Student: The target is a bacterial rubredoxin-like domain-containing protein: MKALNLIGYGLYVITCNDGKKDNACIVNTVCQQTGKPRLVSVTINKANYTHDVVLETGKLNVNFLSEEAPFRVFKDFGFRSGRDVNKFEGKAVVRSKNGLVVLPLYINAYLSLEVKQSLDLGTHTVFLCEVTADQVFSSVPSMTYAYYHEYVKPGAPKAIPVSAAISGEAPKAASEPAAAEGKPESGAAASSAPAKKKGYVCTICGYVYEGDSLPADFVCPLCKHGAEDFVPIV

The starting binder is a nanobody, numbered sequentially rather than by an antibody scheme: QVQLVESGGGLVQAGGSLRLSCAASGIAVSEANMAWYRQDPGKQRALVARILSFGAIAYDDSVKGRFTISRDNAKNTVHLQMNSLKPEDTAVYYCNAFDPSTRKSYWGQGTQVTVSS

Structure prediction before any mutation:
């Protein structure tokens, strides 16, 4: 029953554009499938507006969150529905060659992807994509789902390791603070205008479910808390 | 071989200004992703500002509108102009360079900034 909670994940911001506005969501389901050709899969919940945009346009960027990403990045991209709000309105944006947003802070790399196939899984779509561009921005370690729960989410049980920051090297392990070097950054999270709300928000981690009704057996993909911890977005 | 040397820190009263400089050798600031970080005692370094090799600039929300990152390619230096300083800006400030071609990161020794109330 709980072995599924042991699957390791990264954390990523998907950026896309519907022809009118830029949009983004947080996913943990990015995986390289092959090296030649360079194929990457991304699984997106059908309830997210980003899903509909990616399905229609066949293009997306994957922004690799680094350990410098503060909780407000998850709040900004996980709490608000992209259907009703431009998460980048009034902000200067960096764009990759495919015209899509690249986050200027809190990532260590990005990929540009072109969808080649999609597989409908009922609640989610798996997008199988070809890599069309990539760039690495820093040596700060990539954010993992485990790191997020241990150090970043509200009420996280551990403080971020100080030794990683002081020595300037990447953290070795969460339990060994004396050897680590690199330093996460405080947030320059996007802000947006007030928006009409649809969906439900996890009261534990702030993940936004963008559907009209929350399934009774729903499990938050970020914090693994059940539907009882979700409230309607006001 | 790559060295980053910060200067320009010091003691200043709240509302004052300081200009930090980062002199680089062994790496061209025009070809690197350059950043300023700051560190409070007992905490992780936090990113303050970054300028990517292709010119994109970003700031942490806590300093946006008050701090300006810039680079001088001819002198191979990066600067942080800090205006309207607050006691909360008190920290050791570090210069960071990331070389995308080698994927290596480099740090300066840090310079202390102290803002008195």
């Amino acid at each position: 029953m709980k072995a599924l909670n042991l699957i390791g994940y990264g954390l990523y911001v998907i950026t896309c554009n519907d022809g009118k506005k830029d949009n983004a969501c947080i996913v943990n389901t990015v995986c390289q499938q092959t090296g030649k050709p360079r194929l990457v899969s991304v699984t997106i919940n059908k309830a997210n507006y980003t899903h509909d945009v990616v399905l229609e346009t066949g293009k997306l960027n994957v922004n690799f969150l680094s350990e410098e990403a503060p909780f407000r990045v998850f709040k900004d991209f996980g709490f608000r529905s992209g259907r009703d709000v431009n998460k980048f309105e009034g902000k200067a944006v960096v764009r990759s060659k495919n015209g899509l947003v690249v986050l200027p802070l809190y990532i260590n790399a990005y990929l540009s992807l072109e969808v080649k196939q999609s597989l409908d899984l009922g609640t989610h779509t798996v997008f199988l994509c070809e890599v069309t561009a990539d760039q690495v921005f820093s040596s700060v370690p990539s954010m993992t789902y485990a790191y997020y729960h241990e150090y970043v989410k509200p009420g996280a049980p551990k403080a971020i390791p100080v030794s990683a920051a002081i020595s300037g090297e990447a953290p070795k392990a969460a339990s060994e603070p004396a050897a680590a070097e690199g330093k996460p950054e405080s947030g320059a999270a996007a802000s947006s205008a007030p928006a009409k709300k649809k969906g439900y928000v996890c009261t534990i981690c702030g993940y936004v479910y963008e559907g009209d009704s929350l399934p009774a057996d729903f499990v938050c993909p970020l914090c693994k808390h059940g539907a009882e911890d979700f409230v309607p977005i006001v | 071989q790559v060295q980053l040397v910060e200067s320009g820190g010091g003691l200043v009263q709240a509302g004052g200004s300081l200009r930090l400089s980062c002199a680089a050798s062994g790496i061209a600031v025009s070809e690197a992703n350059m950043a300023w970080y700051r560190q409070d005692p007992g905490k992780q370094r936090a990113l303050v500002a970054r300028i990517l090799s292709f010119g994109a600039i970003a700031y942490d929300d806590s300093v946006k509108g008050r701090f300006t990152i810039s680079r001088d390619n001819a002198k191979n230096t990066v600067h942080l102009q800090m205006n309207s300083l607050k006691p909360e800006d008190t920290a050791v400030y570090y210069c960071n360079a990331f070389d995308p071609s080698t994927r290596k990161s480099y740090w300066g020794q840090g310079t202390q900034v102290t803002v008195s109330s």

Where do they meet?

Tutor: All the structures and outcomes here are computed predictions, not measurements. The binder's Asn33, Leu52, Phe54, Phe98 and Ser105 gather around the target's stretch from Val136 to Ser139, with Phe54 also reaching Val94. The binder's Leu47, Arg50 and Ala58 meet a target loop at Pro104 and Leu105. In the framework, Tyr37 hydrogen-bonds to the target's Glu68, and Asp60 forms a salt bridge with its Arg72.

Student: How does phenylalanine 98 to threonine, in CDR3, rank against the starting design?

Tutor: Far below it in predicted binding. Phe98 lies against the target's Val136, Phe137, Ser138 and Ser139, whereas the threonine variant cannot be placed reliably. A small polar side chain probably cannot replace a ring that covers four residues.

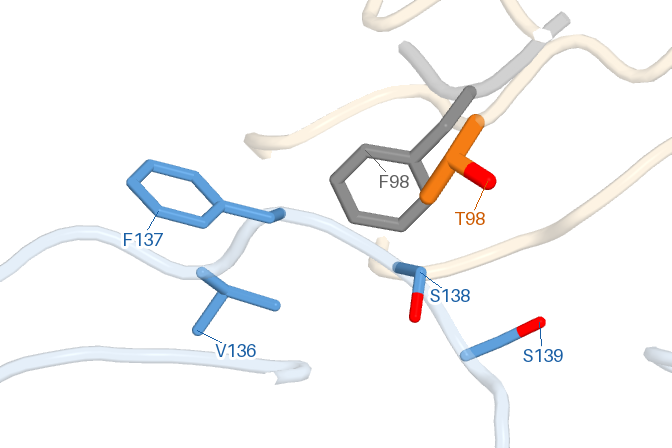
Phenylalanine 98 to threonine beside the target's Val136 to Ser139, with the old side chain gray, the new one orange and target residues blue. In every panel, a dashed line is a polar contact in that particular model; some don't hold up in repeat predictions, and the text doesn't count them.

Student: Is arginine 103 to glutamine, also in CDR3, beneficial?

Tutor: Yes, it is predicted to help, and it becomes the current lead. The arginine only grazes the target's Val136 and Ser139, while glutamine settles against Val136. A shorter, neutral side chain may suit that hydrophobic neighbor better. The binder's Asp61 also gains a salt bridge with the target's Arg72.

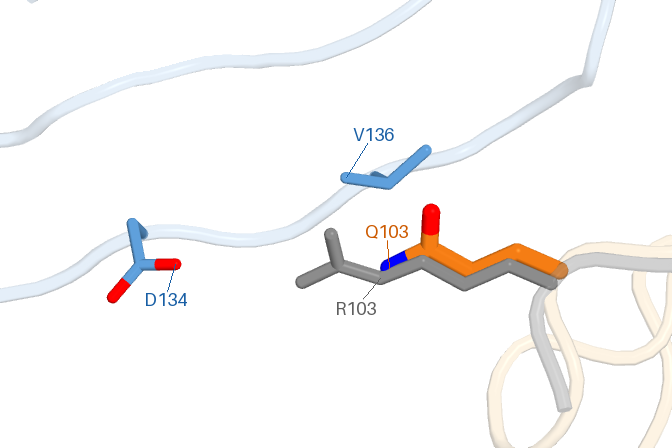
Arginine 103 to glutamine, near the target's Asp134 and Val136.

Student: True or false: leucine 52 to phenylalanine in CDR2, together with serine 105 to phenylalanine in CDR3, weakens binding.

Tutor: True, predicted binding is far weaker. In the current lead, Leu52 rests on the target's Phe137 and Ser105 hydrogen-bonds to its Ser139. The variant has no dependable binding position. Either ring might crowd the interface, and the serine's hydroxyl is gone, but neither edit can be singled out.

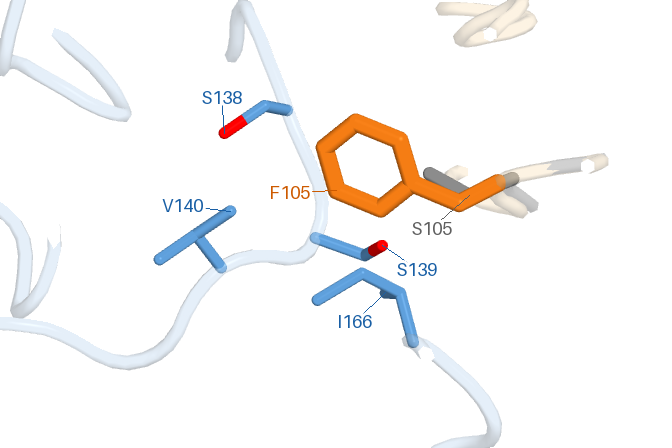
Serine 105 to phenylalanine, with the variant laid onto the earlier design's pose near the target's Ser138, Ser139, Val140 and Ile166.

Student: Does arginine 50 to tyrosine, in CDR2, make a better binder?

Tutor: No, it is expected to be a much poorer one. Arg50 hydrogen-bonds to the backbone of the target's Pro104, and with tyrosine no convincing arrangement emerges. Arginine's flexible reach and several hydrogen-bond donors probably suit this loop better than a stiff ring does.

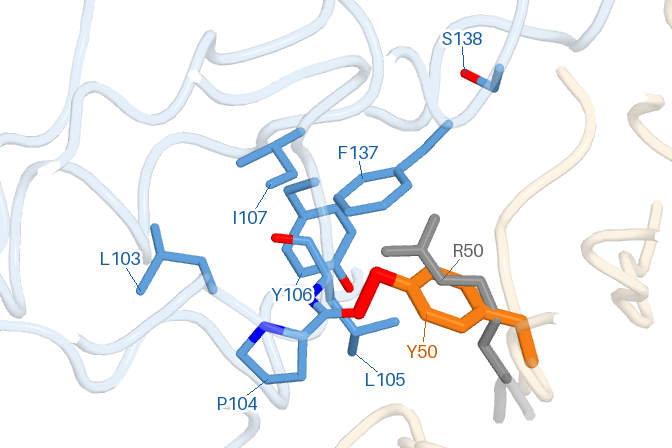
Arginine 50 to tyrosine, beside the target's Leu103 to Ile107, Phe137 and Ser138.

Student: Where does alanine 56 to glycine in CDR2, with proline 100 to lysine in CDR3, rank?

Tutor: Above the current lead in the predictions, so both edits carry forward. Ala56 sits against the target's Val94, which glycine only brushes. Pro100 skims the target's Val136, and lysine skims both Gln135 and Val136. Elsewhere, the binder's Gln44 gains contact with the target's Val162, and Leu52 with its Pro104. Added flexibility may let the loops settle, but the credit belongs to the pair.

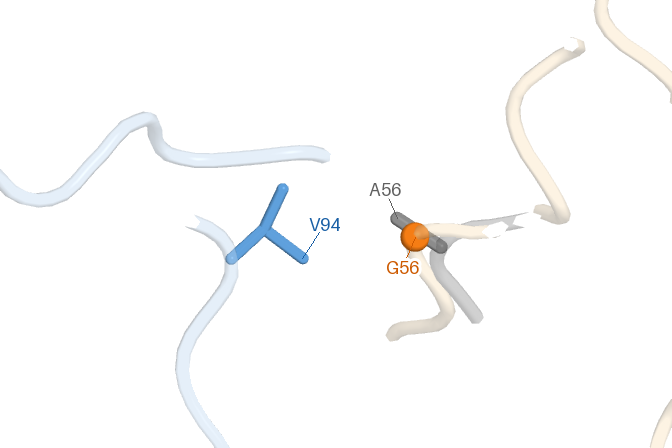
Alanine 56 to glycine, beside the target's Val94.

Student: Can isoleucine 57 to proline, in CDR2, be regarded as beneficial?

Tutor: Yes, modelled binding improves, and this is now the current lead. Ile57 hardly reaches the target's Val94 and Pro104, proline makes no lasting contact, and the binder's Gln44 loses the target's Val162. The contacts don't explain the gain, though proline may hold the loop in a useful shape.

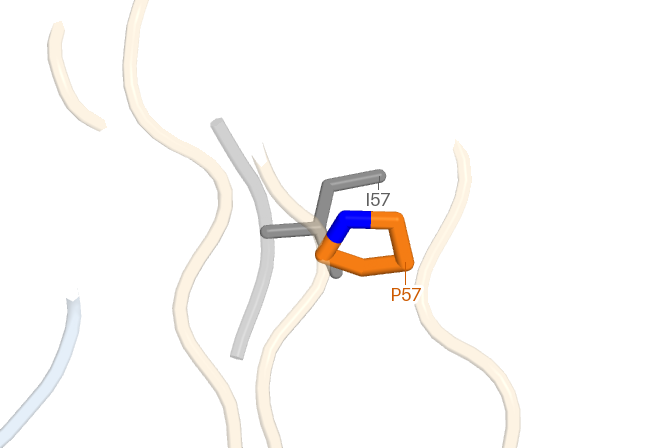
Isoleucine 57 to proline, with no target residue close enough to draw.

Student: True or false: leucine 52 to arginine, on its own, binds less tightly.

Tutor: True, far less tightly by prediction. Arginine keeps leucine's contacts with the target's Pro104 and Phe137, and adds hydrogen bonds to the backbone of its Leu103 and Pro104. However, the binder's Arg50 loses a hydrogen bond to the target's Ile107 backbone, and Asp61 stops pressing against its Arg72. This largely hydrophobic spot may poorly tolerate extra bulk, especially with a second positive charge beside Arg50.

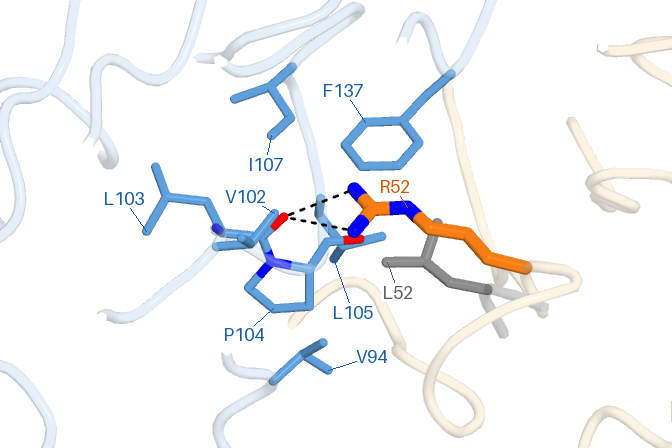
Leucine 52 to arginine, among the target's Val94, Val102 to Leu105, Ile107 and Phe137.

Student: Is the glycine 55 to threonine version, in CDR2, a better binder?

Tutor: No, it is predicted to be poorer. Threonine leans on the target's Val94, which glycine scarcely meets, and the binder's Arg50 gains the target's Leu105. But the binder's Gln44, Leu52 and Asp61 lose their packing against the target's Ala165, Pro104 and Arg72, respectively. A side chain here may disturb how the loop sits.

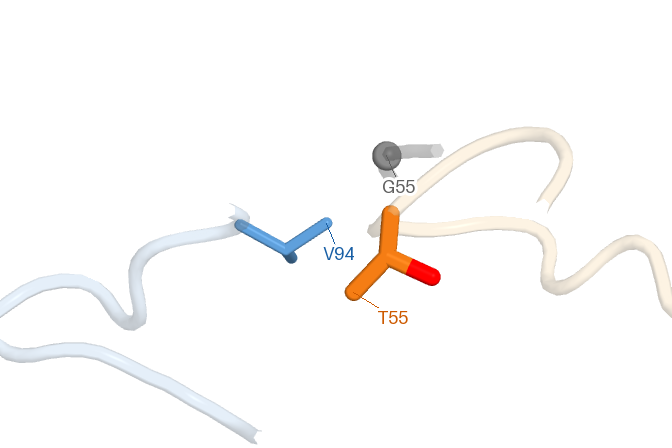
Glycine 55 to threonine, beside the target's Val94.

Student: How does glycine 55 to leucine rank?

Tutor: Far below the current lead in computed binding. Leucine also reaches the target's Val94, and the binder's Arg50 gains the target's Leu105 and Phe137. Yet the binder's Phe54 loses Val94, Leu52 loses the target's Pro104, and Leu47 loses its Tyr106. Both substitutions suggest that this turn needs glycine's small size or backbone freedom.

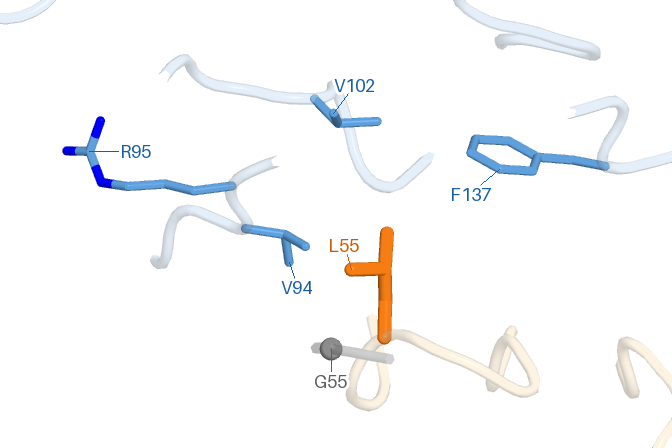
Glycine 55 to leucine, near the target's Val94, Arg95, Val102 and Phe137.

Student: Is phenylalanine 54 to glutamate, in CDR2, beneficial?

Tutor: No, it is predicted to be detrimental. The ring spans the target's Val94, Gln135 and Phe137, while glutamate holds onto nothing consistently. The binder shifts, with Leu52 losing the target's Pro104 and Asp61 no longer resting against its Arg72. A carboxylate probably prefers water to this mostly nonpolar patch.

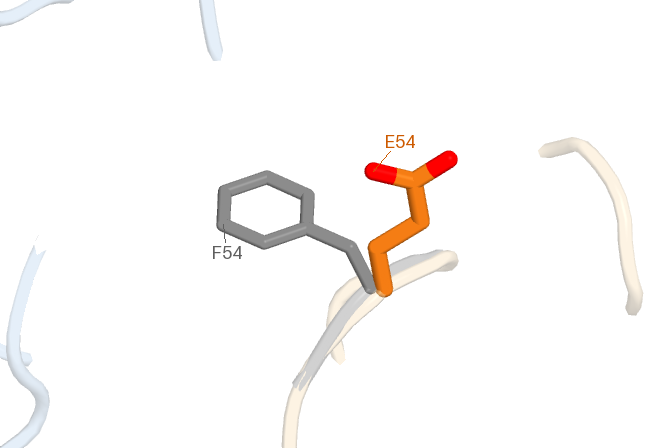
Phenylalanine 54 to glutamate, with the old binder laid onto the new pose and no target residue close enough to draw.

Student: True or false: tyrosine 59 to valine, in CDR2, loosens binding.

Tutor: False; predicted binding tightens, making this the current lead. Both side chains only brush the target's Leu105. The binder's Arg50 now lies against that leucine and Asp61 gains a salt bridge with the target's Lys91, although Leu52 loses the target's Pro104. The benefit looks indirect, perhaps because the smaller residue lets its neighbors adjust.

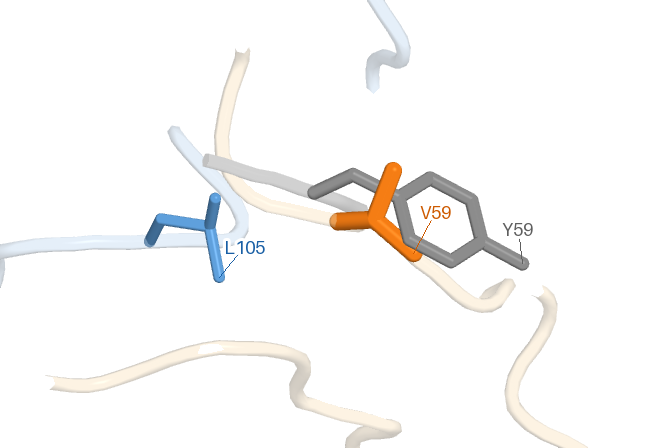
Tyrosine 59 to valine, near the target's Leu105.

Student: Does asparagine 33 to isoleucine, in CDR1, give a better binder?

Tutor: No, a far poorer one is expected. Asn33 hydrogen-bonds to the backbone of the target's Phe137, whereas isoleucine can only lean on that residue. The binder's Lys100 gains contact with the target's Gln135, but Phe54 loses it, and Asp61 loses its bridge to the target's Lys91. The swap may leave a buried backbone group without a partner.

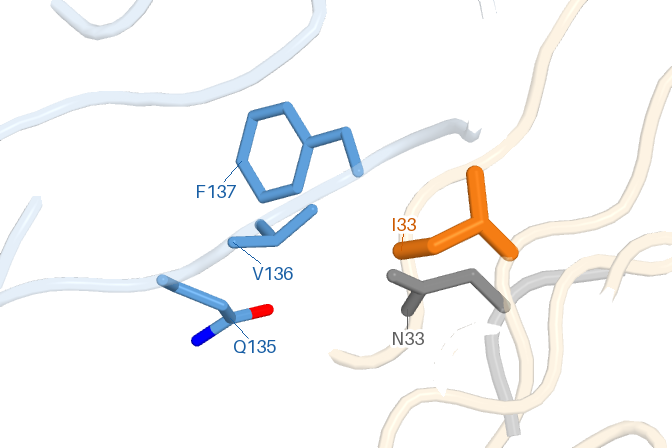
Asparagine 33 to isoleucine, beside the target's Gln135, Val136 and Phe137.

Student: And where does asparagine 33 to valine rank?

Tutor: Also far below the current lead in the predictions. Valine likewise trades the hydrogen bond for packing against the target's Phe137. The binder's Lys100 gains a hydrogen bond to the target's Gln135, but Asp60 and Asp61 lose bridges to the target's Arg72 and Lys91, respectively, and Lys64 loses a hydrogen bond to its Gly90 backbone. Since a smaller hydrophobic residue suffers too, the missing amide is the likely cause.

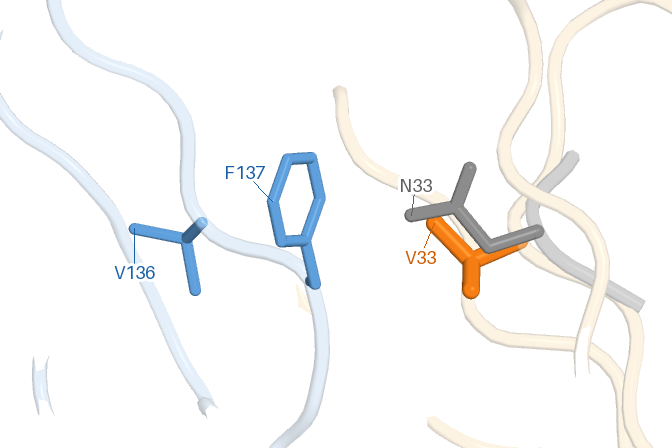
Asparagine 33 to valine, beside the target's Val136 and Phe137.

Student: Is lysine 100 to arginine beneficial?

Tutor: No, it is predicted to make little difference, so lysine stays. Arginine turns a glancing contact with the target's Gln135 and Val136 into a hydrogen bond to Gln135. The binder's Gln44 and Trp107 also gain the target's Val162 and Ile166, respectively. These additions bring no clear benefit, and the contacts don't show why.

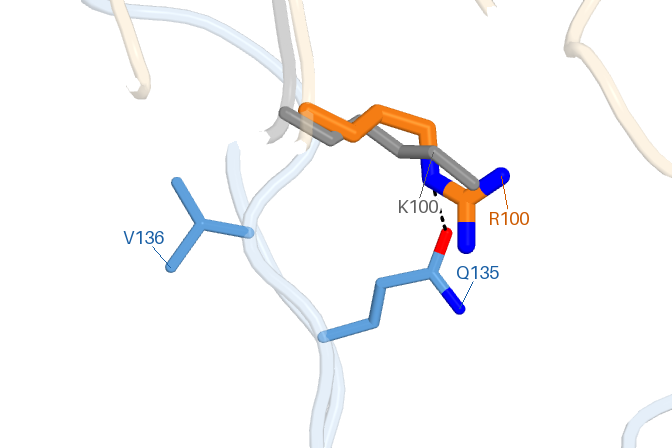
Lysine 100 to arginine, near the target's Gln135 and Val136.

Student: Which design is best overall?

Tutor: The one combining alanine 56 to glycine, isoleucine 57 to proline, tyrosine 59 to valine, proline 100 to lysine and arginine 103 to glutamine. It is predicted to bind far better than the start, with a confidently modelled interface: QVQLVESGGGLVQAGGSLRLSCAASGIAVSEANMAWYRQDPGKQRALVARILSFGGPAVDDSVKGRFTISRDNAKNTVHLQMNSLKPEDTAVYYCNAFDKSTQKSYWGQGTQVTVSS

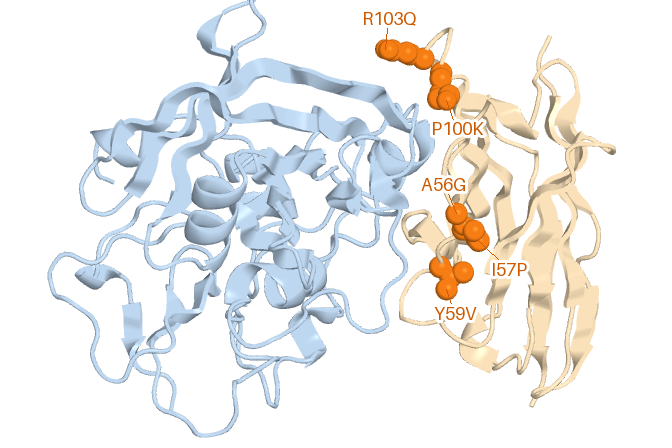
The whole final complex, with the target pale blue, the binder pale orange and side chains that differ from the start as orange spheres.

Student: So what does this target want from a binder?

Tutor: The predictions favor hydrogen-bonding side chains facing its backbone: the binder's Asn33 for the target's Phe137, and Arg50 for its Pro104 and Ile107. They favor aromatic rings at binder positions 54 and 98, and a compact hydrophobic leucine at 52, together covering the target's Val94 and Gln135 to Ser139. The binder's acidic Asp60 and Asp61 complement the target's Arg72 and Lys91, though neither is edited directly.

The predicted gains come from peripheral positions: neutral glutamine at 103, proline at 57, valine at 59, and glycine at 56 paired with lysine at 100. The predictions argue against hydrophobic replacements for Asn33, tyrosine at 50, charges at 52 or 54, threonine at 98, larger residues in place of Gly55, and paired phenylalanines at 52 and 105. A new contact is worth little if it unsettles the ones around it.